The starting design is an antibody Fv set against a helical stretch of an integrase from Planctomycetota, possibly a single domain of that protein.

Target: MKKHEWREKTEDGGVRLVTATRHAGKWALQSRLKSEMEWTKFPTIPLEDLEALREVIWNKYQRSRVPHGHVLEIDQLIERAKN

Starting design: VH: EVKLHQSGAELVNPGASVKISCKAPGYTSTDNVIEWVKQRPGHGLEWIGEILLSSGLTNYNEKFKDKATFTADTSSNTAYMQLSSLTSDDSAVYYCAKGSLKYWGQGTTVTVSS VL: DIELTQSPSSMYASLGERVTITCKASQDIKKFLNWFQQKPGKSPKTLIYHASTLADGVPSRFSGSGSGQDYSLIISSLEFEDMGIYYCLQGKRTPSTFGGGTKLELK

Co-folded model of the target and the binder:
């Protein structure tokens, strides 16, 4: 099971915390504003979040911390989301 | 060092299909992703797509999705690319590669004759 | 697709000369850029990955730099075996795309 975390600046200057997990070949994503306590789960991962996840995973793959197959899985999800 | 071995050169008629193999010796990771690249004479390089050998999961460059079909035989660590409905534009050297194009096969020349 | 524009498309250079080849991306690729060398009749060989990391077995006269949309491959002192065609490749977005190549010939 792999867990990936990052943060993003929102348009109004806040911070969005994002967590993606992989379990049994399936990816799940949740996020929370740093100022809030509630996590939002995404039944379908938005394209923008898939692209951010792809960046995180690619960097880890280049350092041998995730398999190449995880990058391919995210790229397939990105292609599906563009359709 | 990882060495990828591709099947030999092909001379084929227009409209035919060809199937190129790419074998990786030994299994050195929990998965293998094989990527395919086209190089036409006097042209640059084009990424065709990729396949995860363990699951058969694929990603295709949109330009090639109606031209190329990837399959895999996990037990032999061999990836295959079939090119269909061949035209003169398909005459090229085709490479397989691994590790985000770090390790390359020797190339397979496909020549589409008249 | 992300376009990569290499410059120059070809060049002549003398032994010992410093050579710079550039690659400009149509959008920010965040250093997801590799450089390759290809000699006639041979498969491409990886020189640089992640914009600036030298691949194993590549001479230290090769280096890479850049960020955002603008990247460079530098050969600090040209040697005879450096003749060939150089390509950049982005791995930021599927499909991965190559630059048009730079043919490097000895003067």
């Amino acid at each position: 099971m792999k867990k990936h975390e990052w943060r993003e600046k929102t348009e109004d200057g806040g911070v969005r915390l994002v967590t993606a997990t992989r379990h049994a070949g399936k990816w799940a994503l949740q996020s929370r504003l740093k100022s809030e306590m509630e996590w939002t789960k995404f039944p379908t991962i938005p394209l923008e979040d898939l692209e951010a996840l792809r960046e995180v995973i690619w960097n880890k793959y280049q350092r041998s911390r995730v398999p190449h197959g995880h990058v391919l899985e995210i790229d397939q999800l990105i292609e599906r989301a563009k359709n | 060092e990882v060495k990828l071995h591709q099947s030999g050169a092909e001379l084929v008629n227009p409209g035919a299909s060809v199937k190129i193999s790419c074998k990786a010796p030994g299994y050195t990771s929990t998965d293998n992703v094989i990527e395919w690249v086209k190089q036409r004479p006097g042209h640059g390089l084009e990424w065709i797509g990729e396949i995860l050998l363990s699951s058969g999961l694929t990603n295709y460059n949109e330009k090639f999705k109606d031209k190329a079909t990837f399959t895999a035989d996990t037990s032999s660590n061999t990836a295959y690319m079939q090119l269909s409905s061949l035209t003169s534009d398909d005459s090229a050297v085709y490479y397989c590669a691994k590790g985000s194009l770090k390790y390359w096969g020797q190339g397979t020349t496909v020549t589409v004759s008249s | 697709d992300i376009e990569l524009t290499q410059s120059p498309s070809s060049m002549y250079a003398s032994l010992g000369e410093r050579v710079t080849i550039t690659c400009k991306a149509s959008q920010d690729i965040k250093k997801f850029l590799n450089w390759f060398q290809q000699k006639p009749g041979k498969s491409p060989k990886t020189l640089i990955y992640h914009a600036s990391t030298l691949a194993d077995g590549v001479p230290s006269r090769f280096s890479g730099s850049g960020s955002g949309q603008d990247y460079s491959l530098i050969i600090s002192s040209l040697e005879f075996e450096d003749m060939g065609i150089y390509y950049c490749l982005q791995g930021k977005r599927t499909p991965s795309t190559f630059g048009g190549g730079t043919k490097l010939e000895l003067k």

Numbering runs sequentially along each chain. Binder residues are marked VH or VL, and unmarked residues are the target's. VH mainly covers H68 to Q76 and also reaches Y61, while VL lies along E51 to N59 and touches D75. All structures and binding effects here come from computation, not from experiment.

Problem: VL F32 rests against W58 and N59. What does VL F32R do?

Solution: It is predicted to bind far worse, and the model cannot place the variant reliably. A long, charged side chain probably suits this spot beside tryptophan poorly.

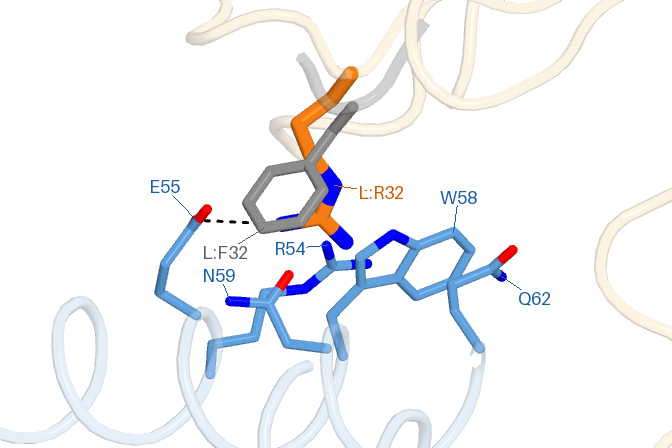
VL F32R near W58 and N59, with the old side chain gray, the new one orange and target residues blue. Throughout, dashed lines are the polar contacts of just the one model drawn; the text counts only contacts that most of the models share.

Problem: VH L57 nestles against L72, E73 and Q76. How does VH L57Y fare?

Solution: The variant is much less likely to bind, by the model, and has no dependable pose. The ring may be too bulky for the space leucine fills.

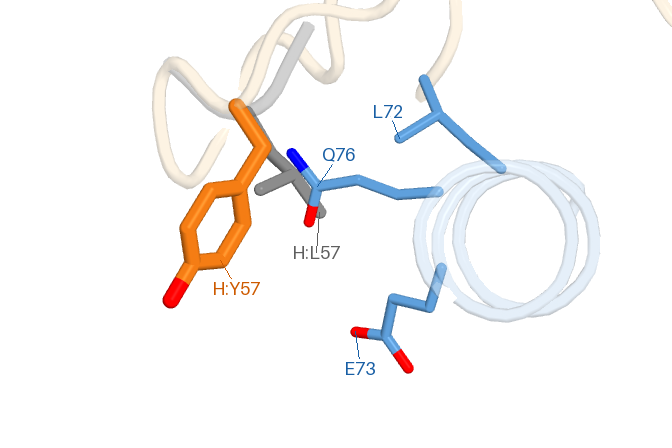
VH L57Y, laid onto the earlier design's pose, with L72, E73 and Q76.

Problem: VH S100 lies against Y61 and hydrogen-bonds to it. What follows from VH S100H?

Solution: Predicted binding is about the same, so serine stays. Histidine gives up Y61 and leans on W58, perhaps an even trade.

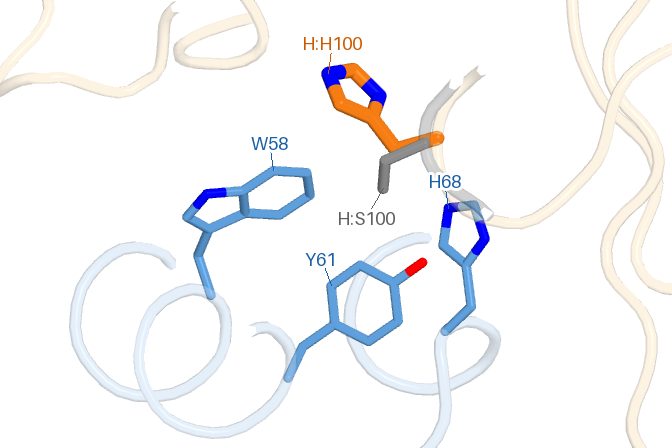
VH S100H with W58, Y61 and H68.

Problem: VH G99 only grazes Y61 and H68. What about VH G99Y?

Solution: The model sees little difference, and glycine is kept. Tyrosine makes the same marginal contact despite its size.

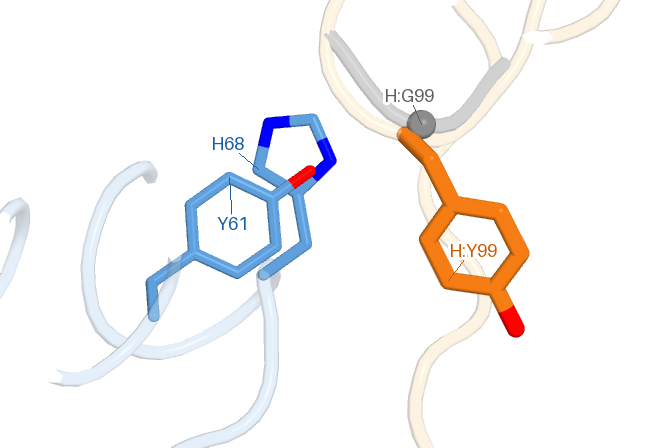
VH G99Y with Y61 and H68.

Problem: This step pairs VH L57K, at the leucine touching L72, E73 and Q76, with VL K92Y, at a lysine that brushes R54. What happens?

Solution: The pair is predicted to impair binding severely, and the starting design remains the current lead. With no trustworthy pose and neither substitution tested alone, the cause cannot be assigned.

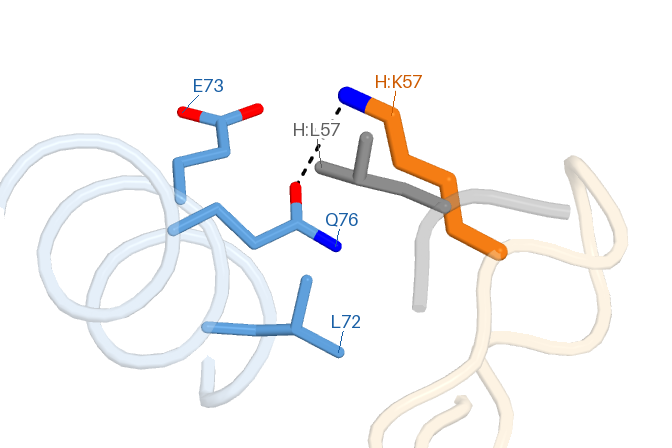
VH L57K with L72, E73 and Q76.

Problem: VH E50 touches L72 and sits near D75, which shares its negative charge. What does VH E50R do?

Solution: It is predicted to improve binding and becomes the current lead. Arginine keeps the L72 contact and forms a salt bridge with D75. Turning repulsion into attraction probably outweighs its closeness to the positive R54 and the loss of hydrogen bonds from VH T58 to Q76 and VH S100 to Y61.

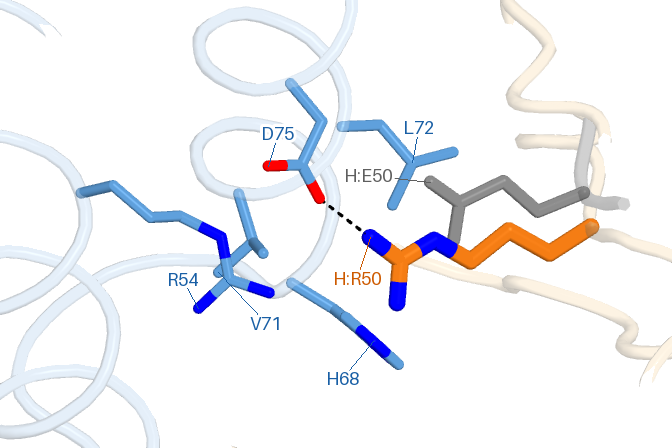
VH E50R with R54, L72 and D75.

Problem: In the current lead, VL F32 lies against W58, N59 and Q62. How does VL F32N compare?

Solution: It is predicted to bind better and is carried forward. Asparagine touches W58 and hydrogen-bonds to it. The hydrogen bonds lost in the previous step return and VL K92 gains a salt bridge with E55, though VH D31 and VH L57 lose some packing. A compact, neutral, polar group may fit here more easily than phenylalanine or arginine.

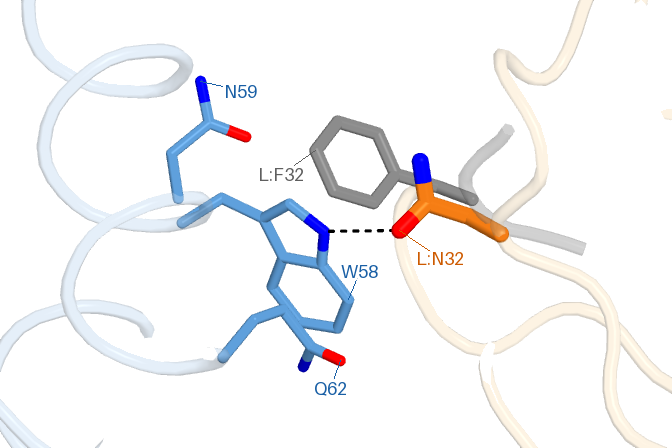
VL F32N with W58, N59 and Q62.

Problem: VH I51 just reaches L72, and VL H50 just reaches Q62. What comes of VH I51V with VL H50Y?

Solution: Together they leave predicted binding essentially unchanged, and neither is kept. Both new residues remain on the fringe of the interface.

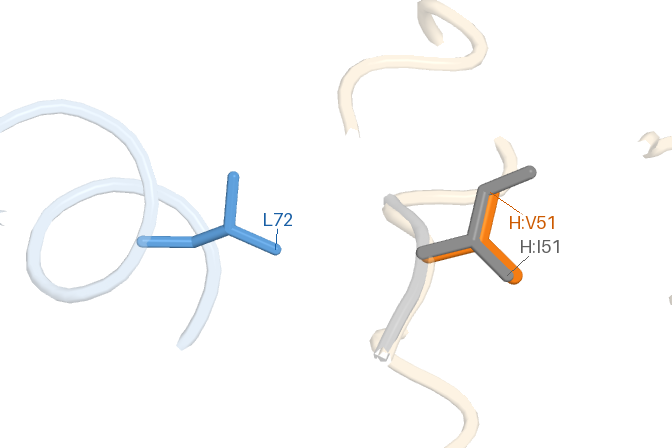
VH I51V with L72.

Problem: VH S100 hydrogen-bonds to Y61. What is the effect of VH S100R?

Solution: It is expected to hurt badly. Arginine lies against Y61 without the hydrogen bond, and contacts gained elsewhere with H68 and L72 do not compensate. Histidine also gave up that bond at little cost, so arginine's length or charge is the likelier trouble.

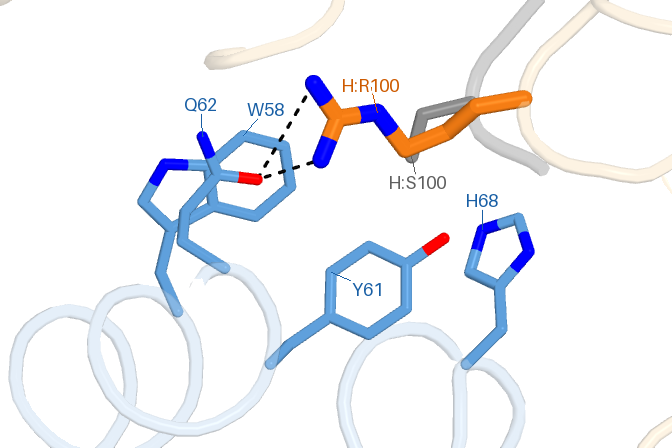
VH S100R with W58, Y61, Q62 and H68.

Problem: VL G91 makes only faint contact with W58. What does VL G91Q do?

Solution: The prediction hardly moves, and the current lead stands. Glutamine settles against W58, its backbone hydrogen-bonds to R54, and some VH packing returns. However, VL K92 loses its W58 contact and its salt bridge with E55, which may cancel the gains.

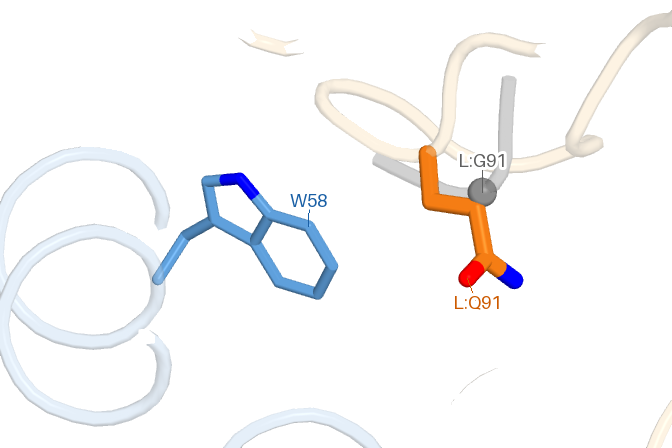
VL G91Q with W58.

Problem: The backbone of VH T58 hydrogen-bonds to Q76. How does VH T58S fare?

Solution: It is predicted to stabilize the complex and joins the current lead. Serine itself scarcely meets Q76, but VH L57 regains L72 and E73, and VH N59 hydrogen-bonds to the backbone of L72. Removing a methyl group may let these neighbors settle more closely.

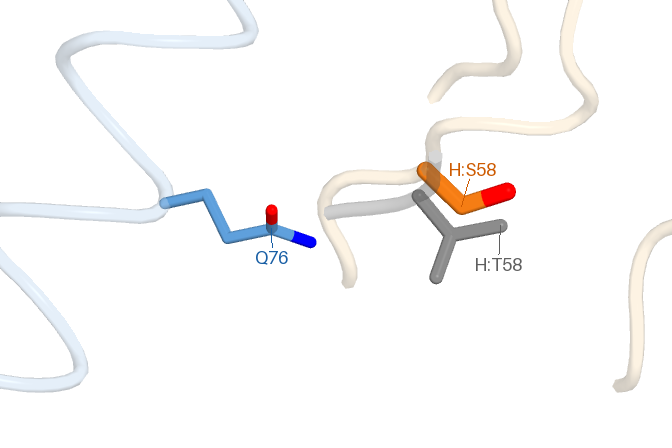
VH T58S with Q76.

Problem: VL G91 skims W58, while VL K92 touches W58, forms a salt bridge with E55 and hydrogen-bonds to R54 through its backbone. What about VL G91Q with VL K92L?

Solution: The pair is expected to help, and both are carried forward. Both new residues press against W58 and make backbone hydrogen bonds to R54. Leucine also touches E55, as does VL K30, and VL R93 moves its salt bridge from E51 to E55. Glutamine alone was neutral in an earlier lead, so leucine may complement it by covering the tryptophan without needing a charged partner, but leucine is not tested alone.

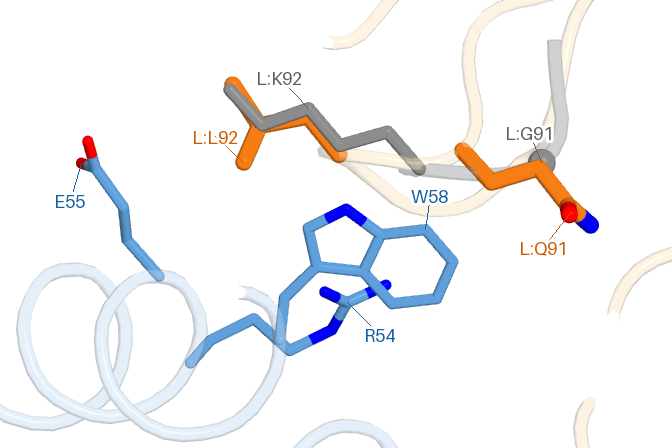
VL G91Q and VL K92L with R54, E55 and W58.

Problem: VL R93 rests on E51, hydrogen-bonds to its backbone and pairs with E55. What does VL R93Y do?

Solution: Binding is predicted to stay about level, and arginine is retained. Tyrosine makes no lasting contact with the target, so the contacts do not explain this result.

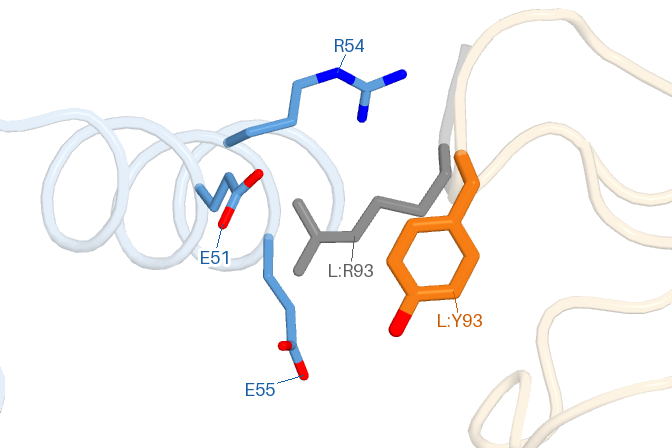
VL R93Y with E51, R54 and E55.

Problem: VH L57 again lies against L72, E73 and Q76. What follows from VH L57H?

Solution: It is predicted to bind worse. Histidine touches and hydrogen-bonds to Q76 but leaves L72 and E73, and VL loses contacts with E51, R54 and E55. The new bond apparently cannot replace leucine's nonpolar fit.

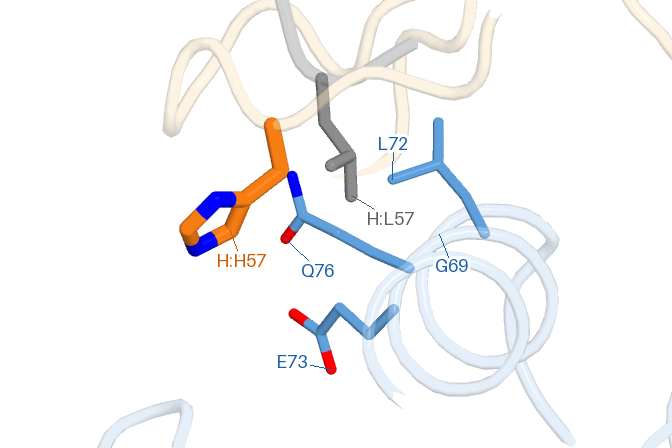
VH L57H with L72, E73 and Q76.

Problem: With VH L57 making those same contacts, how does VH L57Y fare in the current lead?

Solution: It is predicted to destabilize the complex greatly. Tyrosine reaches E73 and Q76 but, like histidine, misses L72, suggesting that a rigid ring cannot follow this surface as leucine does.

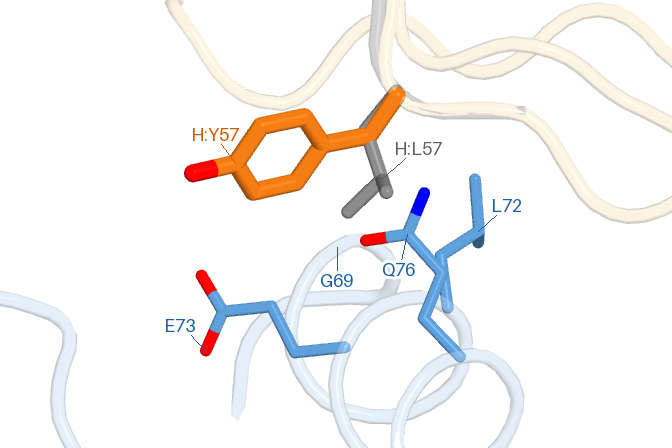
VH L57Y with L72, E73 and Q76.

Problem: VH D31 sits against P67 and H68 and hydrogen-bonds to the backbone of H68 and G69. What does VH D31L do?

Solution: The variant is far less likely to bind, by the model. Leucine holds no steady contact, probably because its side chain cannot accept hydrogen bonds from the exposed backbone at the start of this helix.

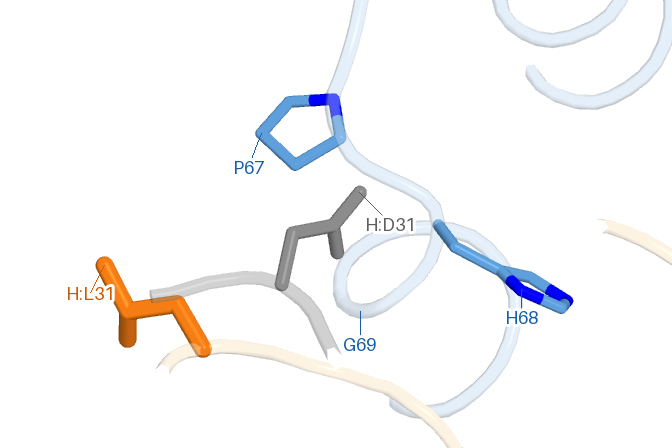
VH D31L with P67, H68 and G69.

The best design overall carries VH E50R and T58S with VL F32N, G91Q and K92L. It is predicted to bind far better than the starting design, with a confidently modelled interface.

Final design: VH: EVKLHQSGAELVNPGASVKISCKAPGYTSTDNVIEWVKQRPGHGLEWIGRILLSSGLSNYNEKFKDKATFTADTSSNTAYMQLSSLTSDDSAVYYCAKGSLKYWGQGTTVTVSS VL: DIELTQSPSSMYASLGERVTITCKASQDIKKNLNWFQQKPGKSPKTLIYHASTLADGVPSRFSGSGSGQDYSLIISSLEFEDMGIYYCLQQLRTPSTFGGGTKLELK

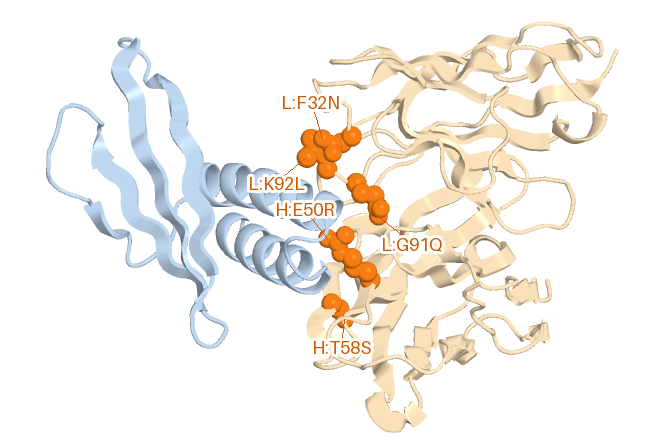
The whole final complex, with the target pale blue, the binder pale orange and side chains that differ from the start as orange spheres.

On the VH side, the predictions favor a small hydrogen-bond acceptor, VH D31, at the backbone of H68 and G69, and a positive charge, VH R50, facing D75. They favor nonpolar cover for L72, notably from VH L57, with a small serine next door at VH 58. Near Y61, VH 100 takes serine or histidine.

On the VL side, they favor surrounding W58 with neutral side chains: the hydrogen-bonding VL N32 and the pair VL Q91 and L92, whose backbones engage R54. VL K30 and R93 offer positive charge to E55, though the latter appears replaceable.

The predictions argue against an acid at VH 50, rings at VH 57, leucine at VH 31, and arginine at VH 100 or VL 32.